The target is the UPF0305 protein Mpal_0722 from Methanomicrobiales.

Target sequence: MNGSDLLLRIQSDLEEISGYTSRIAVEIPLRSEEPSTIISRLAVYNYQTYLEIRSLSGIAPDFEIDEKRLGQMYSVLAHYLDRYAPGNEDLHCYVTAISIYLTFIAHKPLHPPGSFSEEIQIVRRGSLYYCSGRRKFIRDNPSLCRFCVCQPA

Starting nanobody, numbered sequentially along the chain: QVQLQESGGGLVQAGGSLRLSCAASGRTFKVQAMGWFRQAPGKEREFVATIKVFDPDTYYTDSVKGRFTISRDNAKNTVYLQMNSLKPDDTAVYYCAASLSWSGNLRDESRYNYWGQGTQVTVSS

Predicted complex (target, then binder):
Amino acid sequence: MNGSDLLLRIQSDLEEISGYTSRIAVEIPLRSEEPSTIISRLAVYNYQTYLEIRSLSGIAPDFEIDEKRLGQMYSVLAHYLDRYAPGNEDLHCYVTAISIYLTFIAHKPLHPPGSFSEEIQIVRRGSLYYCSGRRKFIRDNPSLCRFCVCQPA
Amino acid sequence: QVQLQESGGGLVQAGGSLRLSCAASGRTFKVQAMGWFRQAPGKEREFVATIKVFDPDTYYTDSVKGRFTISRDNAKNTVYLQMNSLKPDDTAVYYCAASLSWSGNLRDESRYNYWGQGTQVTVSS
């Protein structure tokens, strides 16, 4: 499949949870003054990514997607979300769609650039991203770091 | 919360061809594999073919190898079973099935969480 096929699939998945995304669409923009917590930073980053996905007309770079790597990421995401957010089907769909988009289409980190947390600092140098947390967190079981575009910092 | 809809069944003479389609809808983001099972009158449901959604591994029962081809259009969430050189022994209700399992034996019926209503394929001699 190519990038446009994947983008259409991601957009379709997000449409299936329109009730959930409608609720976060009200909550996130009205909380622009929210305290700068790790959870809030990730929620804002994911919502900005959701808006980016929704703004696209289904046109993405016409390049082939590595379908084996894509399938592996879907599988690890399912395992990851079952462990860390059990039972929240709408959140699972939302985070999965955003994470796949960031990795395979946008080529952006899974965490917001900058000082995300004490252990995760992400610096952009040219077209590459470097994550201080990658060496530690890639060893977690499960871990999404092997799919993240960030290099070790 | 996955719905599966089969189409393309019917009556065909021996040696002919049919193409079955299975469209998945609903919350399909967790589906890891889709496949086909069949049940002839008076027999247990048996595995026919399956395909992984994002890793194009395919699996076939021996009696259909070389005659049937499973394929997938990931953009449409649709799986196809191209059935060539049909024999009267292929007469059955064909069921589409979807698995949430990312590993294990995908020939095993117990791995499949969602099922279609089935489509009749009748091969006349």
């Amino acid at each position: 499949m190519n990038g446009s096929d994947l983008l259409l699939r991601i957009q379709s998945d997000l449409e299936e949870i329109s009730g959930y995304t409608s609720r976060i669409a009200v909550e996130i923009p009205l909380r622009s003054e929210e305290p700068s917590t790790i959870i809030s930073r990730l929620a804002v980053y994911n919502y900005q990514t959701y808006l980016e996905i929704r703004s696209l007309s289904g046109i993405a770079p016409d390049f082939e997607i590595d379908e084996k790597r894509l399938g592996q990421m879907y599988s690890v995401l399912a395992h990851y979300l079952d462990r860390y957010a059990p039972g929240n089907e709408d959140l699972h769909c939302y985070v999965t769609a955003i994470s796949i988009y960031l990795t395979f289409i946008a080529h952006k980190p899974l965490h917001p650039p900058g000082s995300f947390s004490e252990e995760i600092q992400i610096v952009r140098r040219g077209s590459l991203y470097y994550c201080s947390g990658r060496r530690k967190f890639i060893r977690d079981n499960p871990s999404l770091c092997r799919f993240c575009v960030c290099q070790p910092a | 919360q996955v719905q599966l809809q089969e189409s393309g069944g019917g009556l065909v003479q021996a040696g002919g061809s049919l193409r079955l389609s299975c469209a998945a809808s609903g919350r399909t983001f967790k589906v890891q594999a889709m496949g086909w099972f069949r049940q002839a009158p008076g027999k247990e449901r048996e595995f026919v073919a399956t395909i992984k959604v994002f890793d194009p591994d395919t699996y076939y029962t021996d009696s259909v190898k070389g005659r049937f081809t499973i394929s997938r259009d990931n953009a449409k969430n649709t799986v196809y079973l191209q059935m060539n050189s049909l024999k009267p022994d292929d007469t059955a209700v064909y069921y589409c099935a979807a698995s949430l399992s990312w590993s294990g034996n995908l020939r095993d019926e117990s791995r499949y969480n969602y099922w279609g209503q089935g489509t009749q394929v009748t091969v006349s001699s």

All structures and outcomes here are computed rather than measured, so read every effect on binding as a prediction.

## Candidate 1

Binder phenylalanine 54, in CDR2, goes to glutamine. Its ring rests against target Arg9, Leu70, Gly71 and Tyr74, and its backbone hydrogen-bonds to that of target Lys68. The predicted outcome is a loss of affinity against the starting design, our first incumbent. The variant has no reliable pose, but a polar amide probably covers this helical surface poorly.

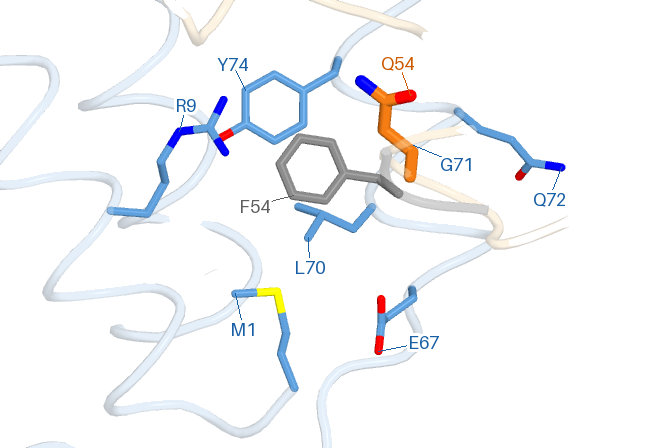
Phenylalanine 54 (gray) to glutamine (orange), laid onto the earlier pose, with target residues including Arg9, Leu70 and Tyr74 in blue. Here and below, any dashes link polar atoms that lie close in one sampled model; the text counts only contacts that most of the models share.

## Candidate 2

Binder phenylalanine 54 to leucine replaces the same ring beside target Leu70 and Tyr74. Carrying leucine, the modeled complex appears less stable than the incumbent. Its placement is also uncertain, though the result suggests that hydrophobicity alone cannot replace a broad, flat ring.

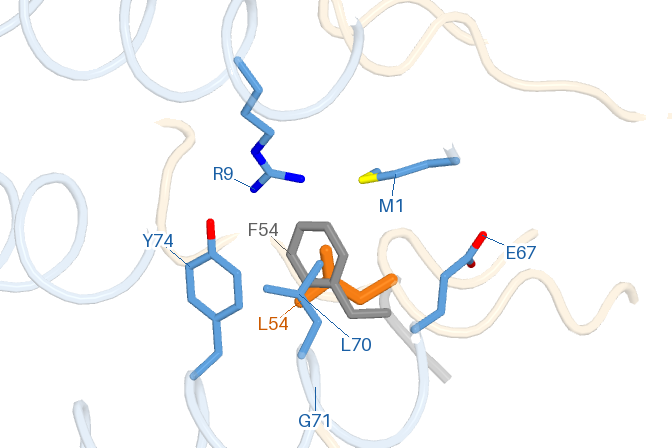
Phenylalanine 54 to leucine, with target Arg9, Leu70, Gly71 and Tyr74.

## Candidate 3

In CDR1, binder glycine 26, which only grazes target Glu16, goes to arginine. The predicted grip on the target tightens greatly, and this becomes the incumbent.

Arg26 itself still hardly reaches Glu16. However, hydrogen bonds appear from the backbones of binder Arg27 and Asn74 to target Glu16 and Arg9, respectively, and from binder Trp102 in CDR3 to target Ser75. A positive charge may suit the acidic neighbor, and replacing glycine may also steady the loop.

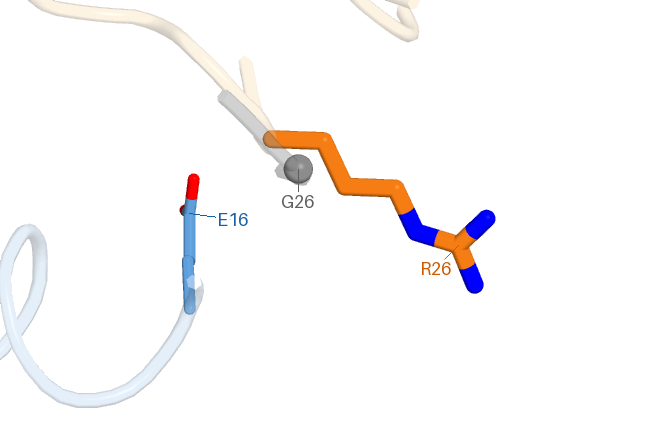
Glycine 26 to arginine, with target Glu16.

## Candidate 4

Binder aspartate 55 to glycine removes a CDR2 side chain that just brushes target Lys68. If tested, it is expected to come out about level with the incumbent, which stays.

Gly55 skims target Glu67, and binder Trp102 picks up target Gln72. Meanwhile, binder Phe54 loses its backbone bond to target Lys68, and binder Asn74 loses its hydrogen bonds to target Arg9 and Glu67. The gains and losses may roughly cancel.

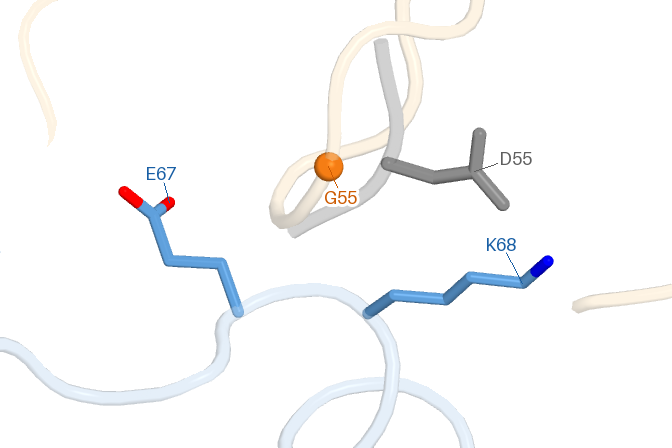
Aspartate 55 to glycine, with target Glu67 and Lys68.

## Candidate 5

Binder phenylalanine 54 goes to histidine. In the incumbent, it lies against target Met1, Arg9, Glu67, Leu70, Gly71 and Tyr74. The mutation is predicted to compromise affinity severely. No dependable pose emerges, but histidine's ring is plausibly too small and polar for this patch.

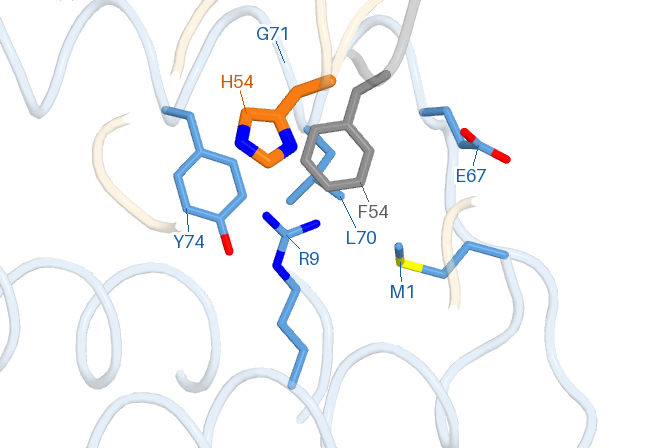
Phenylalanine 54 to histidine, with target Met1, Arg9, Leu70 and Tyr74.

## Candidate 6

Binder arginine 26 to glutamate reverses a charge in marginal contact with target Glu16. The predicted result is lower affinity than the incumbent's. Glu26 is equally peripheral, while in the binder framework Asn74 loses its backbone bond to target Arg9 and Ala75 leaves target Asp5. Repulsion between the glutamates is a reasonable explanation, since charges interact without close packing.

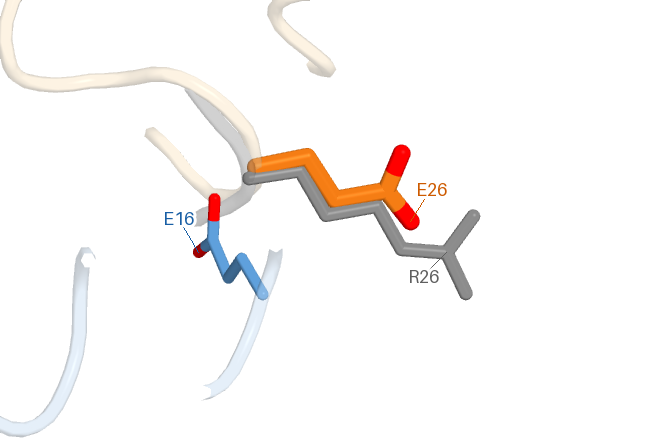
Arginine 26 to glutamate, with target Glu16.

## Candidate 7

Binder phenylalanine 29 to methionine changes the CDR1 residue nestled against target His92, Cys93 and Thr96. With methionine, the computed complex looks far less stable than the incumbent. The binder cannot be placed with confidence. A flexible chain, even a hydrophobic one, probably fits this helix less well than a rigid ring.

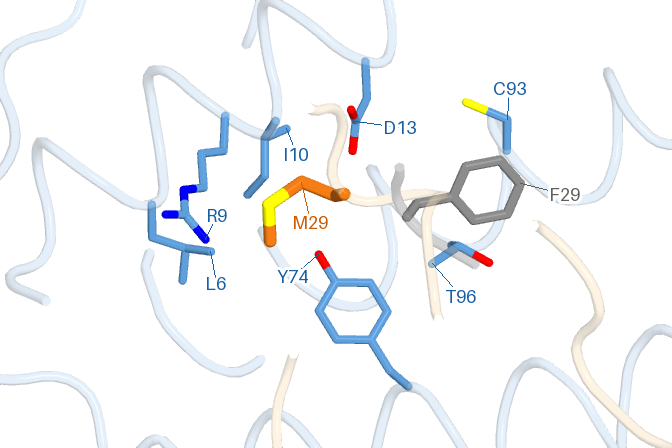
Phenylalanine 29 to methionine, with target Arg9, Asp13, Cys93 and Thr96.

## Candidate 8

Binder glutamine 32, a CDR1 residue leaning on target Ser75, goes to leucine. The modeled grip tightens markedly, so Leu32 joins Arg26 in the incumbent.

Leucine keeps Ser75 and adds target Tyr74. Binder Asp55 now settles against target Glu67 and Lys68, and binder Trp102 against target Gly71. The hydrogen bonds from binder Phe54 to target Lys68, and from binder Asn74 to target Arg9 and Glu67, disappear. Better nonpolar packing seems to outweigh them.

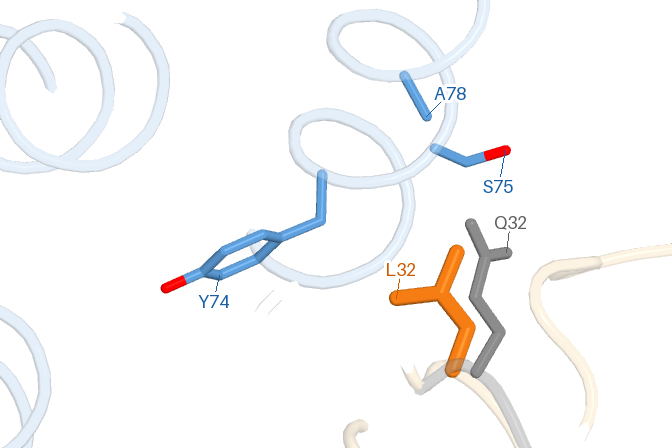
Glutamine 32 to leucine, with target Tyr74, Ser75 and Ala78.

## Candidate 9

Binder phenylalanine 54 to valine replaces the ring spanning target Met1, Arg9 and the helix around Leu70. In a test, we would expect this to finish far behind the incumbent. There is no trustworthy pose to inspect, but short, branched valine presumably cannot bridge that distance.

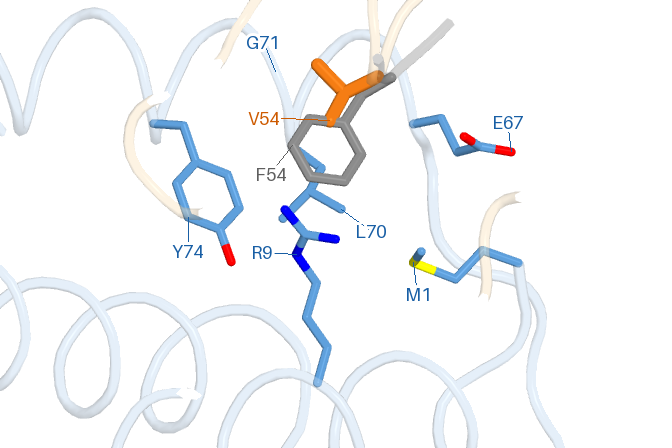
Phenylalanine 54 to valine, laid onto the earlier pose, with target Met1, Arg9, Leu70 and Tyr74.

## Candidate 10

Binder aspartate 55, now resting on target Glu67 and Lys68, goes to lysine. This mutation sharply reduces predicted affinity relative to the incumbent. Lys55 makes a backbone hydrogen bond to Glu67 and still touches Lys68, so the contacts alone do not explain the drop. A long, positive side chain beside the target's lysine may bring crowding or repulsion.

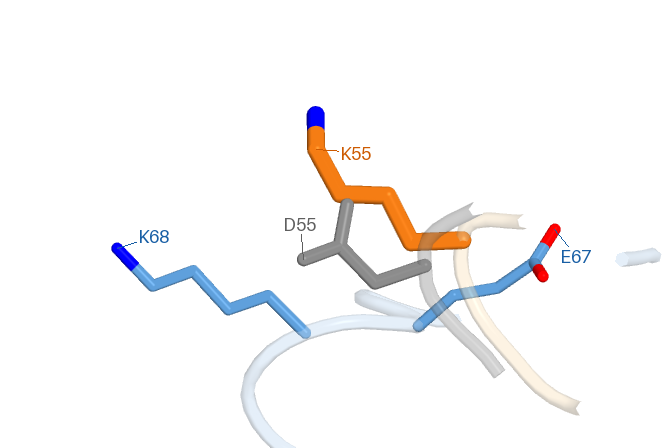
Aspartate 55 to lysine, with target Glu67 and Lys68.

## Candidate 11

Binder aspartate 55 to glycine returns, this time with Leu32 present and the aspartate lying against target Glu67 and Lys68. The prediction is a gain of affinity, and Gly55 enters the incumbent.

Its backbone hydrogen-bonds to Glu67, as lysine's did, but without added bulk or charge. Why is the same mutation neutral in candidate 4? The hydrogen bonds lost there are already absent with Leu32, so glycine may now have less to give up.

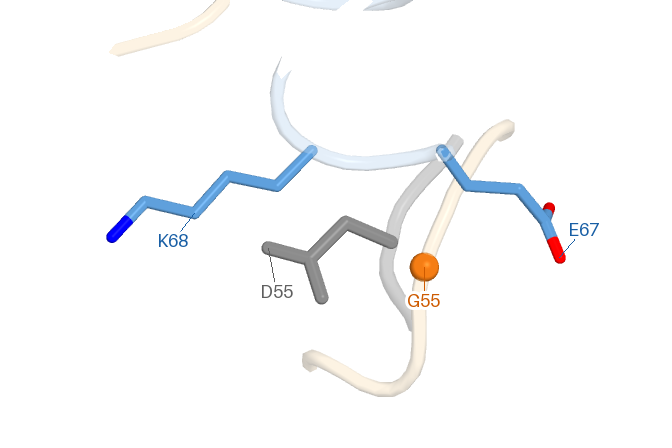
Aspartate 55 to glycine, with target Glu67 and Lys68.

## Candidate 12

Binder phenylalanine 29 to lysine swaps out the ring on target His92, Cys93 and Thr96. Carrying lysine, the modeled complex appears much less stable than the incumbent. The pose is unresolved, though losing ring packing and partly burying a charge would both be costly.

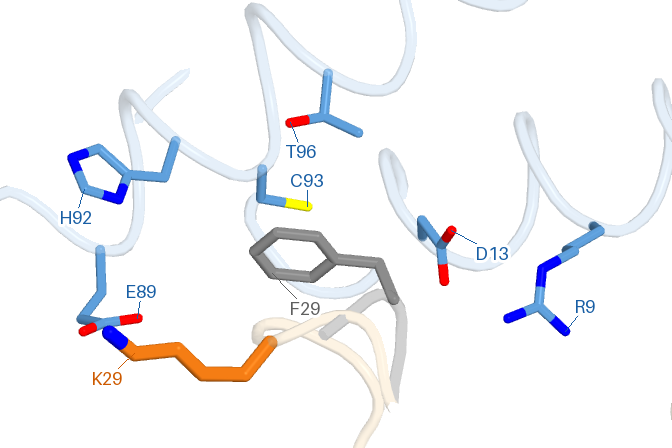
Phenylalanine 29 to lysine, laid onto the earlier pose, with target His92, Cys93 and Thr96.

## Candidate 13

Binder arginine 26, at the fringe of target Glu16, goes to leucine. The predicted grip loosens compared with the incumbent's. Leucine makes the same glancing contact, so packing offers no explanation. With glycine, glutamate and leucine all trailing arginine, positive charge looks like the useful property.

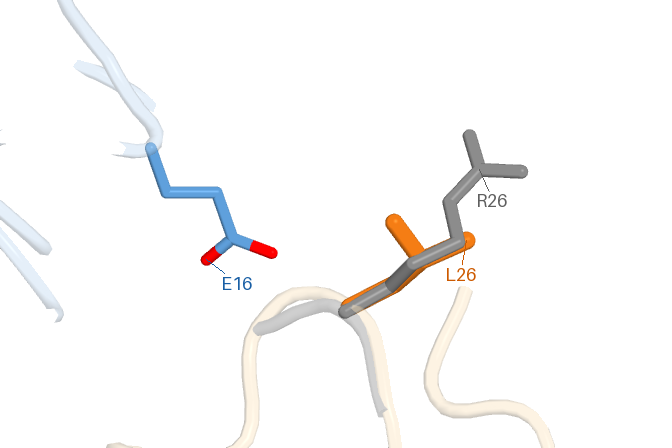
Arginine 26 to leucine, with target Glu16.

## Candidate 14

Binder phenylalanine 29 to asparagine puts an amide where the ring meets target His92, Cys93 and Thr96. If tested, it is predicted to fall well behind the incumbent. No convincing pose is found, and asparagine is probably too short and polar to cover that surface.

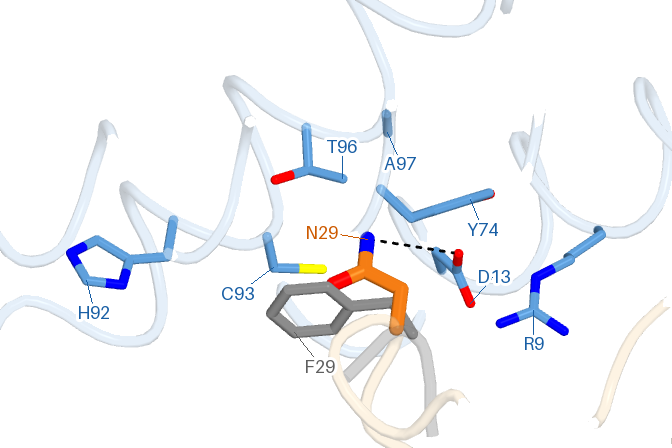
Phenylalanine 29 to asparagine, with target His92, Cys93 and Thr96.

## Candidate 15

Binder leucine 32, which contacts target Tyr74 and Ser75, goes to isoleucine. The mutation is computed to cost much of the incumbent's affinity. Ile32 keeps Tyr74 but loses Ser75, which both glutamine and leucine reach. Since leucine and isoleucine are isomers, shape is the likely cause: branching next to the backbone may fit poorly here.

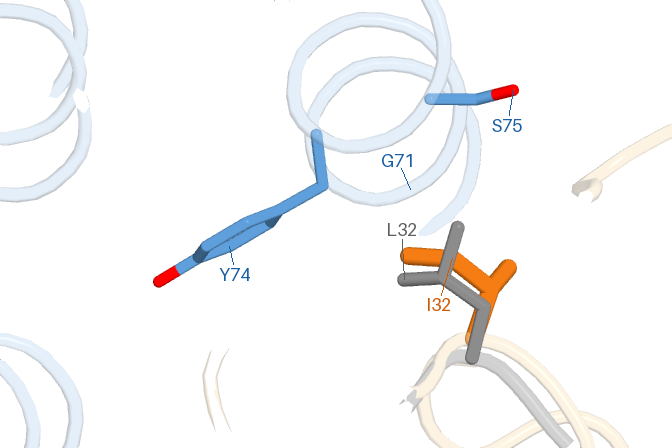
Leucine 32 to isoleucine, with target Gly71, Tyr74 and Ser75.

## Candidate 16

Binder phenylalanine 29, still seated on target His92, Cys93 and Thr96, goes to glutamine. The predicted outcome is a large loss of affinity against the incumbent.

Gln29 touches target Asp13, Tyr74, Cys93 and Thr96 and hydrogen-bonds to Asp13 and the Cys93 backbone, but leaves His92. Binder Arg27 loses its backbone bond to target Glu16 and its salt bridge to target Asp90. It lies instead against target Arg9, bonding to that backbone while bringing like charges together. The new polar contacts apparently cannot repay the lost ring and salt bridge.

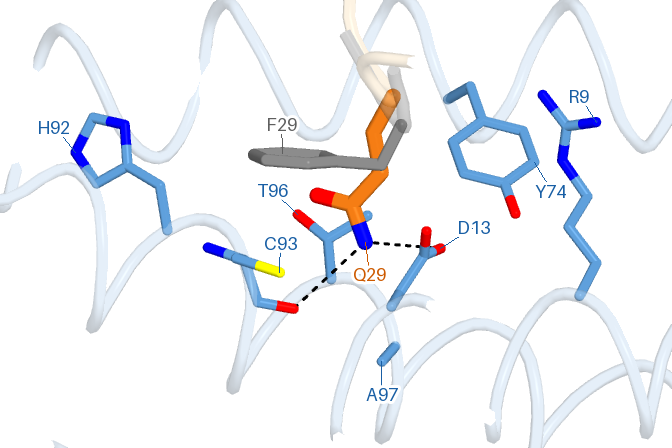
Phenylalanine 29 to glutamine, with target Asp13, Tyr74, His92, Cys93 and Thr96.

## Candidate 17

Binder threonine 28 to glycine removes a CDR1 side chain in light contact with target Arg9 and Asp13. With glycine, the modeled complex appears far less stable than the incumbent. Gly28 only grazes target Arg9 and Glu16, so the contacts do not account for this. Threonine may help hold the loop that presents binder Arg27 and Phe29.

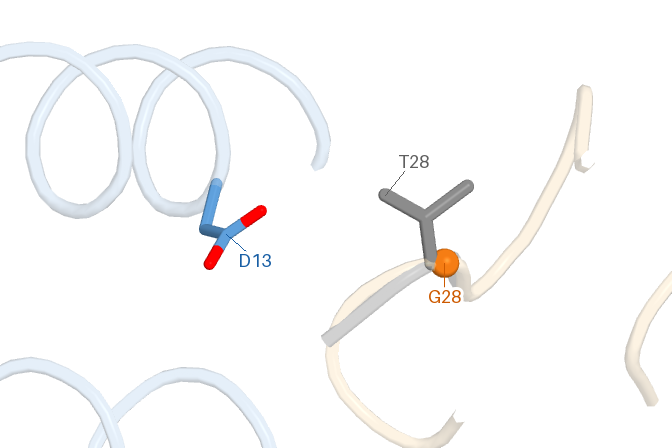
Threonine 28 to glycine, with target Asp13.

## What this target wants

The best design combines glycine 26 to arginine, glutamine 32 to leucine and aspartate 55 to glycine. Its interface is confidently modeled, and it is predicted to bind far better than the start.

Final sequence: QVQLQESGGGLVQAGGSLRLSCAASRRTFKVLAMGWFRQAPGKEREFVATIKVFGPDTYYTDSVKGRFTISRDNAKNTVYLQMNSLKPDDTAVYYCAASLSWSGNLRDESRYNYWGQGTQVTVSS

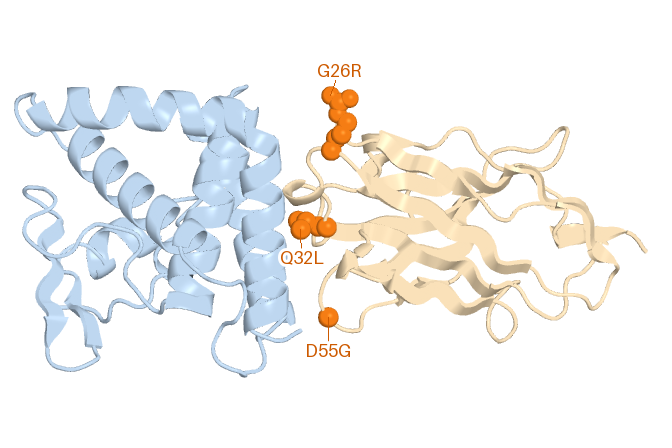
The final complex, with the target pale blue, the binder pale orange and the side chains that differ from the start as orange spheres.

The predictions favor phenylalanine at binder positions 29 and 54, the first against target His92, Cys93 and Thr96, the second against the patch around target Arg9, Leu70 and Tyr74. They also favor leucine at binder position 32 to reach target Tyr74 and Ser75, arginine at 26 near target Glu16, threonine kept at 28 and, once Leu32 is present, glycine at 55.

Around these, binder Arg27, Lys30 and Arg72 form salt bridges with target Asp90, Glu89 and Glu67, respectively, and binder Trp102 lies along target Lys68, Gly71, Gln72 and Ser75. No candidate mutates them, so their importance is inferred from structure alone.

In the binder, the predictions argue against smaller, flexible or polar replacements for either phenylalanine, isoleucine at 32, lysine at 55, glycine at 28 and removing the positive charge at 26.